The target was a nuclear transport factor 2 family protein from a Betaproteobacteria bacterium.

Target sequence: MMDTAAFIAAAESLSHQDLDRLLEFYADDCEFTDPFQTVRGKTAIRQVYSEMFTHLHGPRFRDLRLMGAATPGSSEVVIGWTFEFAIRPGKPPQQLRGCSRLCLNTLGKIQDHTDYWDGSRLMQAFPVVGPVIAWLRRKIAHPSSR

Starting minibinder sequence: MSNMKKTLKPEMEFLLGIVRELKRRKEEAGDEDDEEELAEIKRVEKMLEFAIDNIGSMDLDDLFDEIDRRFFN

Folding the sequences together gives this model.
């Protein structure tokens, strides 16, 4: 079985300079899926995390917790989390809640990792997209008072 | 182009389609009292067109700075 507390600690301490501590939990041919992509293999997963640090400022996972009761021998783990980030340096961080479904192989390594979070929430954090969506909602919700 | 740009561009294109439909409906209604609203819609349309046209060739921070300068001051 995977050491869930150690995985959570590695995710909480994840940095652009040290992706490998977290990646040790993954099978070499692990499949990773999030709202925007599906990739396979540790090298591709490393790139997903590296791009997170490249394009966001201060990205971090916090409040990670095992969701539900731990079951000995289970091949499936679900970790809830809050993701903090900023789109521009010096701006207040924004938050995105989500969870990760981790399916383990017989060696206790992650063989399938699926992230469940709202992709539109991340996109709304960006300039242009967020303000336009908010503006459209006002036009649609209150057609007589805009 | 980075994964972020590949995600942002289709989202902006989708929003532009919605904004253009809103513009079309306002123009078809022909209500002269909507001149300020139509100008607002057209400004949002131009902002999205600029962002879409430049996201492939500009750094994202530079793009957003330029949009701020052109469309928000």
């Amino acid at each position: 079985m995977m050491d869930t507390a150690a995985f959570i600690a590695a995710a909480e301490s994840l940095s652009h300079q040290d992706l490998d501590r977290l990646l040790e939990f993954y099978a070499d041919d692990c499949e990773f899926t999030d709202p925007f992509q599906t990739v396979r293999g540790k090298t591709a997963i490393r790139q997903v995390y590296s791009e997170m640090f490249t394009h966001l400022h201060g990205p971090r996972f916090r409040d990670l917790r095992l969701m539900g009761a731990a079951t000995p021998g289970s091949s499936e783990v679900v970790i809830g989390w809050t993701f903090e980030f900023a789109i521009r340096p010096g701006k207040p961080p924004q938050q995105l809640r989500g969870c990760s479904r981790l399916c383990l192989n017989t060696l206790g390594k992650i063989q399938d990792h699926t992230d469940y979070w709202d992709g539109s929430r991340l996109m709304q954090a960006f300039p242009v997209v967020g303000p336009v969506i908010a503006w459209l909602r006002r036009k649609i919700a209150h057609p007589s008072s805009r | 182009m980075s994964n972020m740009k590949k995600t942002l561009k289709p989202e902006m294109e989708f929003l532009l389609g919605i904004v253009r439909e809103l513009k079309r409906r306002k123009e078809e209604a022909g209500d002269e009292d909507d001149e300020e609203e139509l100008a607002e819609i057209k400004r949002v349309e131009k902002m999205l067109e600029f962002a879409i046209d430049n996201i492939g060739s500009m750094d994202l921070d530079d793009l957003f700075d330029e949009i701020d300068r052109r469309f928000f001051n």

All structures and effects on binding described here were computed, not measured.

The first round changed the binder's threonine 7 to valine. Thr7, in helix 1, lay against the target's Phe36 and Met123. The edit was predicted to be helpful, and the variant became the parent, the design on which further edits were made. Val7 touched the same residues, and replacing a hydroxyl with a methyl group probably suited these nonpolar neighbors.

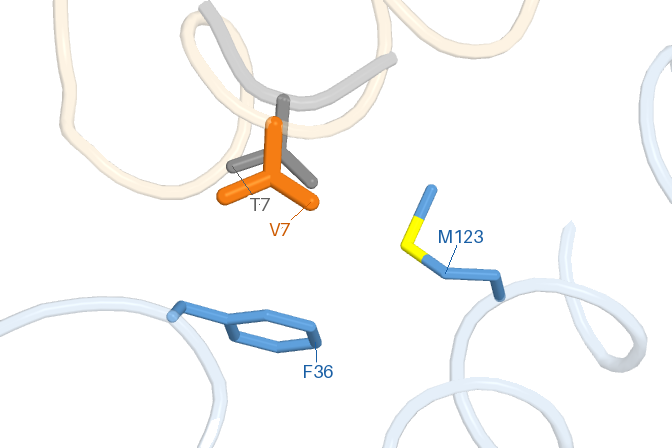
Threonine 7 to valine beside target Phe36 and Met123, with the old side chain gray, the new one orange and target residues blue. Each close-up shows one of several predicted models, with close polar atoms joined by dashes; a bond that most other predictions lack is treated as absent in the text.

Round 2 changed methionine 47 to tyrosine in helix 2, where the methionine only grazed the target's Val128 and Val132. The variant was far less likely to bind, by the model, and was dropped. It could not be placed reliably on the target. A rigid aromatic ring may not fit where the flexible methionine did.

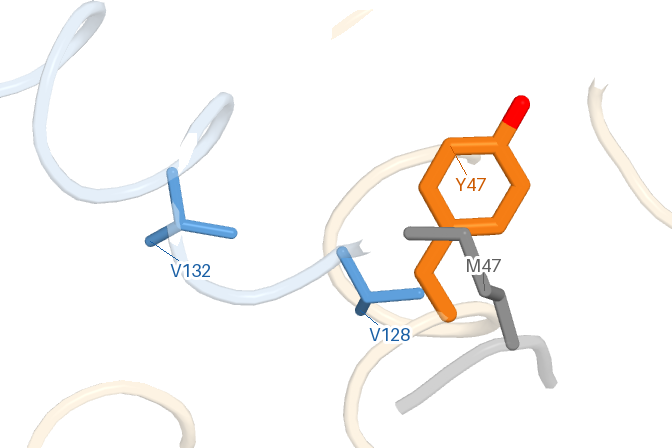
Methionine 47 to tyrosine, with target Val128 and Val132.

In round 3, glutamate 40 went to phenylalanine. This helix 2 glutamate rested on the target's Trp135, hydrogen-bonded to it and formed a salt bridge with Lys139. The edit was computed to be highly unfavorable and was discarded. No dependable binding arrangement emerged, plausibly because phenylalanine can supply neither polar interaction.

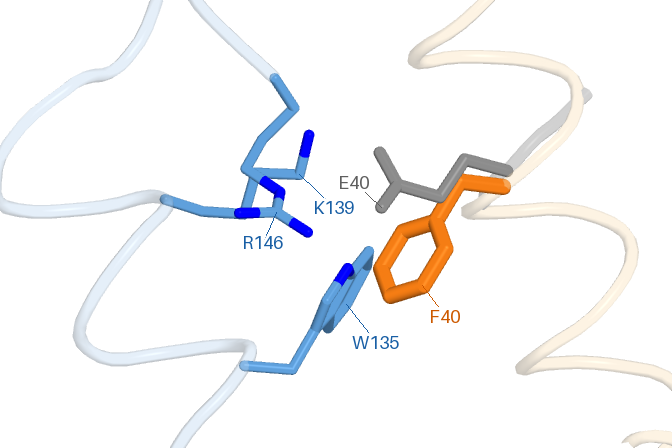
Glutamate 40 to phenylalanine, overlaid on the parent's pose, with target Trp135, Lys139 and Arg146.

Round 4 took phenylalanine 64 to tryptophan in helix 3. Phe64 sat against the target's loop residues Arg88, Phe126, Pro127 and Val128. The variant was superior by the score and became the parent. Trp64 kept the same partners, and its larger ring system probably covered them more fully.

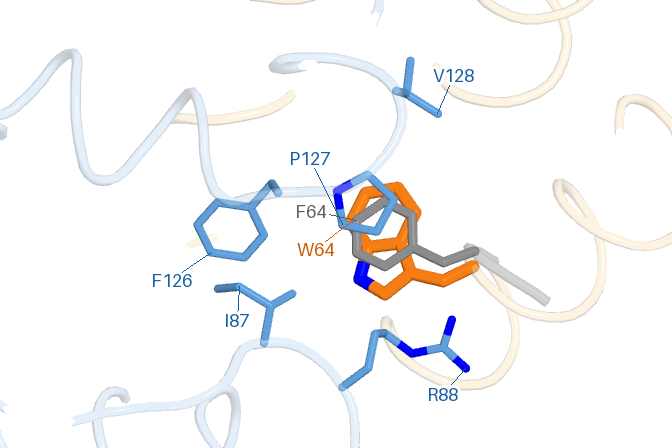
Phenylalanine 64 to tryptophan among target Ile87, Arg88, Phe126, Pro127 and Val128.

Round 5 changed lysine 42 to glutamate, at a helix 2 position without lasting target contact. The edit was predicted to be harmless but no improvement, so the parent stayed. Glu42 was also clear of the target, which likely explains why reversing the charge mattered so little.

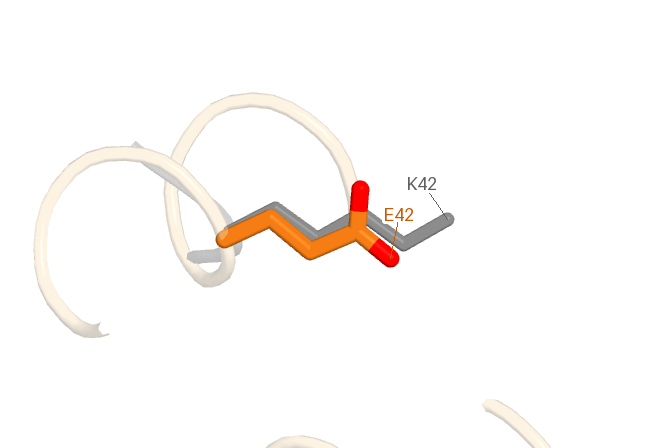
Lysine 42 to glutamate, with no target residue near enough to draw.

Round 6 combined tryptophan 64 to proline with aspartate 65 to tryptophan. Trp64 covered the target's Arg88 and Phe126 to Val128, while Asp65 formed a salt bridge with Arg88. The pair was computed to be unfavorable and was not kept. Pro64 touched Val128 and made a backbone hydrogen bond with it, and Trp65 took over the target's Arg88, Phe126 and Pro127. However, binder Ser2, Asn3 and Leu60 lost contacts with target His55 and Gln37. The relocated ring apparently did not make up for these losses and the missing salt bridge, and proline may also have strained the helix.

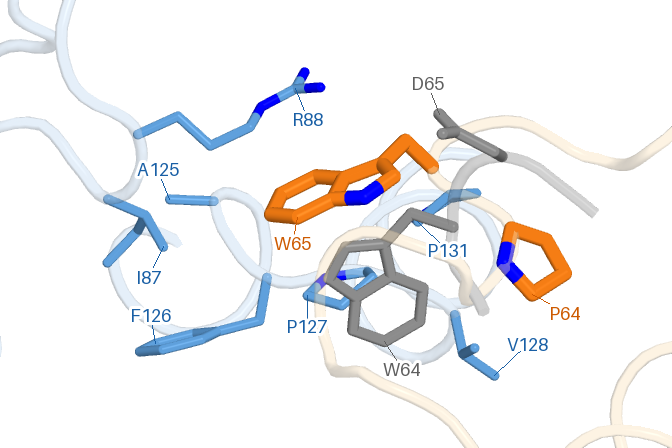
Tryptophan 64 to proline and aspartate 65 to tryptophan near target Arg88, Phe126, Pro127 and Val128, with the old binder overlaid on the new pose.

Round 7 changed leucine 8 to glutamate and leucine 60 to glutamate. Leu8 in helix 1 contacted the target's Met123 and Phe126, and Leu60 in helix 3 leaned on its His55. By the model, this variant was much less likely to bind, and it was set aside. Its position on the target was uncertain. Burying a charge against nonpolar side chains is costly, which may explain the result, though neither edit was tested alone.

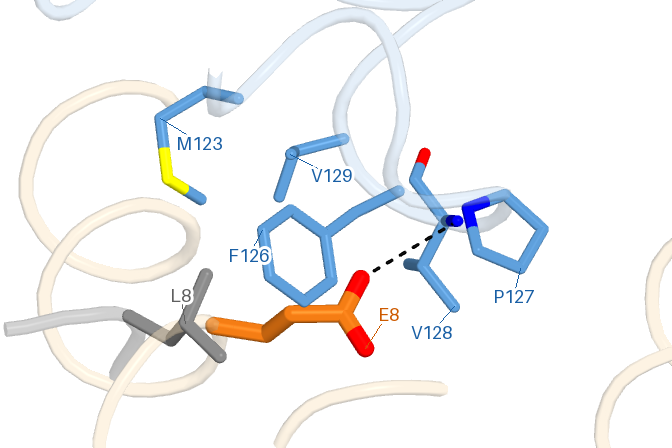
Leucine 8 to glutamate, with target Met123 and Phe126 to Val129.

In round 8, glutamate 40 went to leucine and aspartate 65 to histidine. Glu40 engaged the target's Trp135 and Lys139, and Asp65 paired with its Arg88. The result was far inferior by the score and was dropped. Leu40 still touched Trp135 but made no hydrogen bond or salt bridge, and His65 had no stable partner. Binder Asp61 and Trp64 also lost hold of Arg88. As in round 3, the loss of acidic side chains facing target cations was a likely cause.

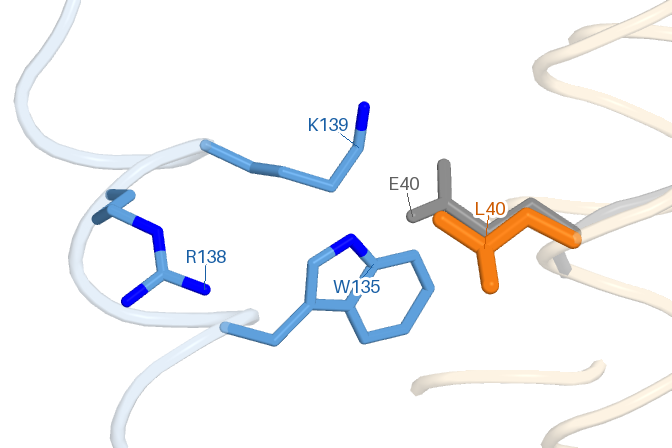
Glutamate 40 to leucine beside target Trp135, Arg138 and Lys139.

Round 9 changed valine 7 to tryptophan, where the valine met the target's Phe36 and Met123. The edit was computed to be roughly neutral, and valine was retained. Trp7 kept Phe36 but traded Met123 for Gln37, suggesting that the extra bulk moved the contact without improving it.

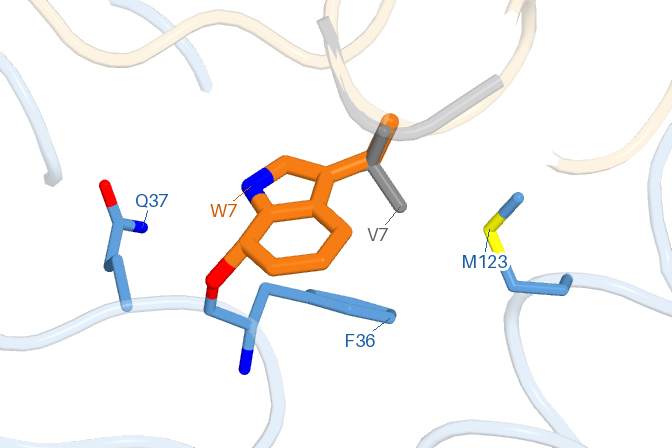
Valine 7 to tryptophan, with target Phe36, Gln37 and Met123.

Round 10 paired aspartate 61 to tyrosine with isoleucine 67 to glutamate, both in helix 3. Asp61 made a hydrogen bond to the target's His57 and a salt bridge to Arg88, and Ile67 touched its Val128. Together the edits were predicted to be harmful, and the parent stood. Tyr61 lay against Arg88 and Pro127, while Glu67 made no persistent contact. Binder Ala51, Leu60 and Leu63 gained contacts around target Pro127 and Val128, but binder Ser2, Asn3 and Val7 each lost one. The added packing seemingly could not replace the polar bonds.

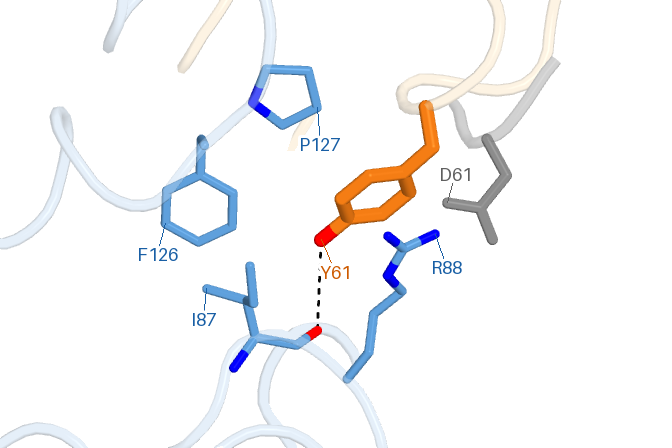
Aspartate 61 to tyrosine near target Ile87, Arg88, Phe126 and Pro127, with the old binder overlaid on the new pose.

Round 11 took methionine 12 to glutamine in helix 1. Met12 rested on the target's Val128 and Val129. The edit was predicted to be very harmful and was discarded. The model found no convincing placement for the binder. Glutamine is similar in length, so the likely problem was its polar amide facing the valines.

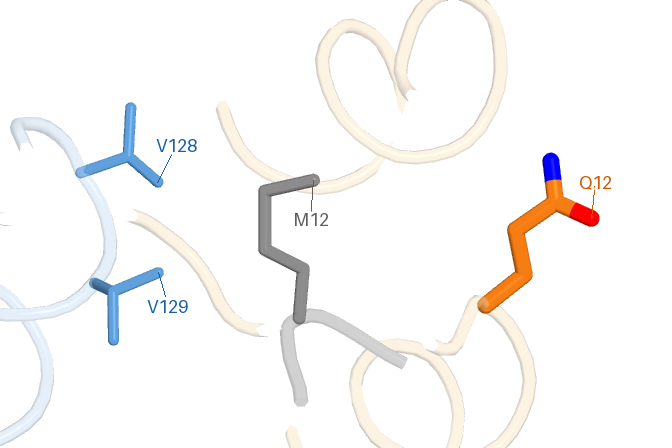
Methionine 12 to glutamine, overlaid on the parent's pose, with target Val128 and Val129.

Round 12 changed leucine 22 to tyrosine and isoleucine 67 to asparagine. Leu22 in helix 1 contacted the target's Trp135, and Ile67 its Val128. The variant was about level with the parent by the score and was not adopted. Tyr22 kept Trp135 and reached Lys139, while Asn67 stayed on Val128, joined by binder Ala51. Both positions appeared tolerant, although opposing effects could have canceled.

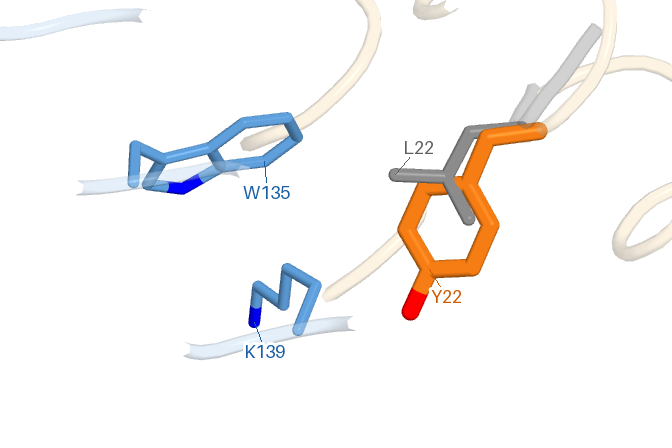
Leucine 22 to tyrosine beside target Trp135 and Lys139.

In round 13, tryptophan 64 went to leucine, replacing the ring that spanned the target's Arg88, Phe126, Pro127 and Val128. The variant was far less likely to bind, by the model, and tryptophan stayed. Leu64 reached only Pro127, and the binder shifted. Its Val7 and Leu8 gained contacts, but Ser2, Asn3 and Met4 lost theirs with target His55 and Gln37. Together with round 4, this suggested that a broad aromatic surface here helped seat the whole binder.

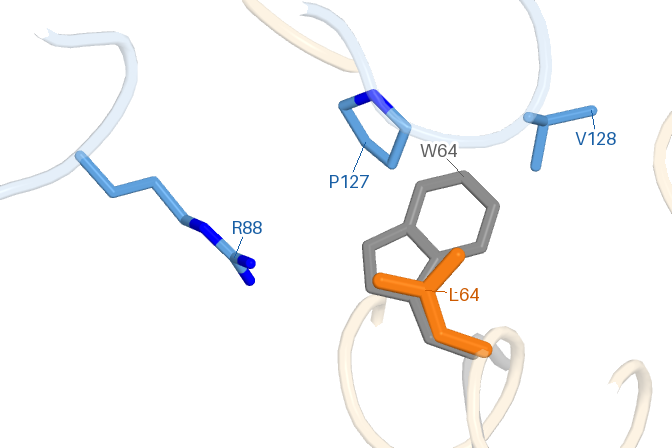
Tryptophan 64 to leucine near target Arg88, Pro127 and Val128, with the old binder overlaid on the new pose.

Round 14 combined isoleucine 18 to valine with isoleucine 67 to tyrosine. Ile18 in helix 1 touched the target's Leu136, and Ile67 its Val128. The pair was computed to make little difference and was not carried forward. Both new residues kept those partners, and binder Ala51 again reached Val128, so neither site seemed to demand an exact size.

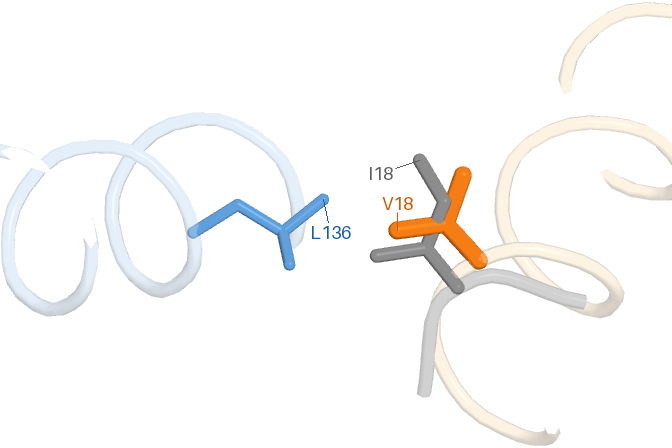
Isoleucine 18 to valine against target Leu136.

Round 15 changed asparagine 3 to glutamine and isoleucine 67 to valine. Asn3, at the start of helix 1, hydrogen-bonded to the target's Gln37 and touched its Glu51, while Ile67 lay on Val128. This combination was computed to be favorable and became the parent. Gln3 hydrogen-bonded to the backbone of target Phe36, rested on Gln37 and used its own backbone to bond with Glu51. Val67 stayed on Val128. Glutamine's longer reach may have helped, but the two edits were not separated.

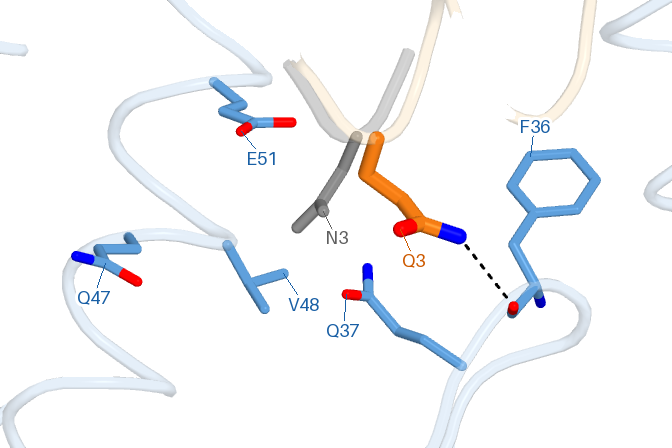
Asparagine 3 to glutamine among target Phe36, Gln37, Gln47, Val48 and Glu51.

Round 16 took lysine 26 to threonine in helix 1, where the lysine just brushed the target's Ser144. The variant was about as likely to bind as the parent, by the model, and lysine was kept. Thr26 made no regular contact, so the lysine's light touch had probably contributed little.

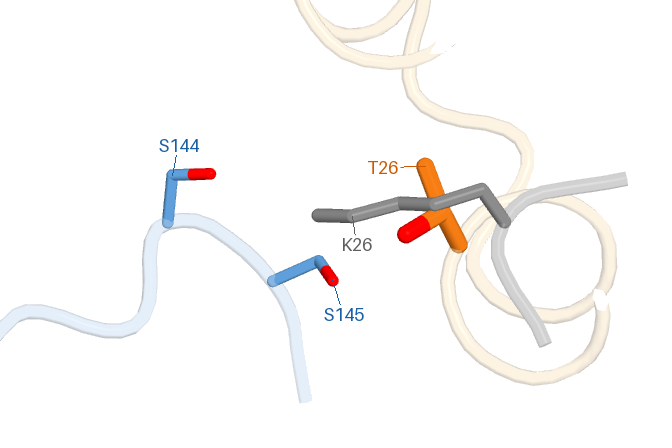
Lysine 26 to threonine near target Ser144 and Ser145.

In round 17, proline 10 went to glycine and glutamate 13 to glutamine. Neither helix 1 residue had a lasting target contact. The variant was far superior by the score and became the parent. The new residues also stayed off the target, but binder Ser2 gained contact with target Glu51, and binder Lys5 with target His55. These contacts did not readily explain so large a gain. Removing proline may have let the helix settle differently, though removing the charge could also have contributed.

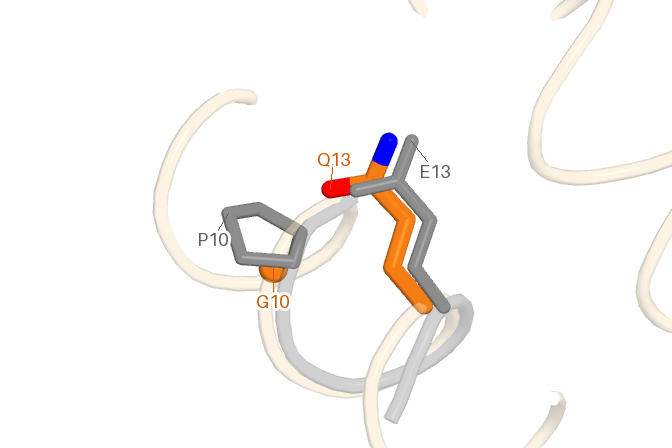
Proline 10 to glycine and glutamate 13 to glutamine, with no target residue near enough to draw.

Round 18 changed leucine 15 to serine and lysine 26 to arginine, both in helix 1. Leu15 lay against the target's Val129, Val132 and Ile133, and Lys26 now hydrogen-bonded to its Ser144. The pair was predicted to be harmless, without benefit, and the parent stayed. Ser15 only skimmed the target's Val132, Ile133 and Leu136, Arg26 had no stable partner, and binder Gln3 gained packing on target Phe36. The contacts did not explain why losing the leucine cost so little.

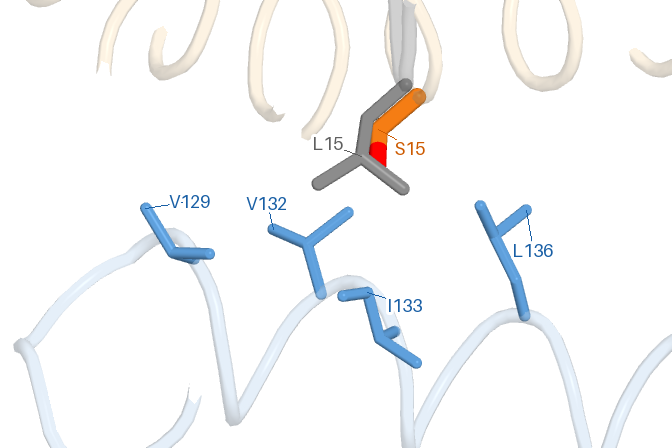
Leucine 15 to serine facing target Val129, Val132, Ile133 and Leu136.

The best design came from round 17. It carried asparagine 3 to glutamine, threonine 7 to valine, proline 10 to glycine, glutamate 13 to glutamine, phenylalanine 64 to tryptophan and isoleucine 67 to valine. By the model, it was far more likely to bind than the starting design, and its interface was predicted with confidence.

Final sequence: MSQMKKVLKGEMQFLLGIVRELKRRKEEAGDEDDEEELAEIKRVEKMLEFAIDNIGSMDLDDLWDEVDRRFFN

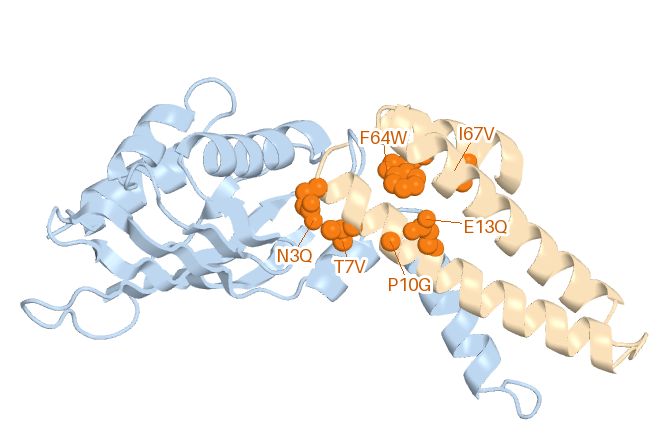
The whole final complex, with the target pale blue, the binder pale orange and side chains that differ from the start as orange spheres.

The predictions favored a nonpolar center bordered by polar anchors. Binder position 64 did best with tryptophan, spanning the target's Arg88 and Phe126 to Val128. Nonpolar side chains were favored at binder position 7, on target Phe36 and Met123, and at 12, on Val128 and Val129, and probably at 8 and 60 as well. Acidic residues were favored at binder position 40, facing target Trp135 and Lys139, and, judging from paired edits, at 61 and 65, facing Arg88. Gln3 and the combination of Gly10 with Gln13 were also worth keeping, while binder positions 15, 18, 22, 26, 42 and 67 tolerated some change. The predictions argued against putting polar groups at binder positions 8 or 12, trading salt bridges for packing, shrinking Trp64 or placing tyrosine at position 47.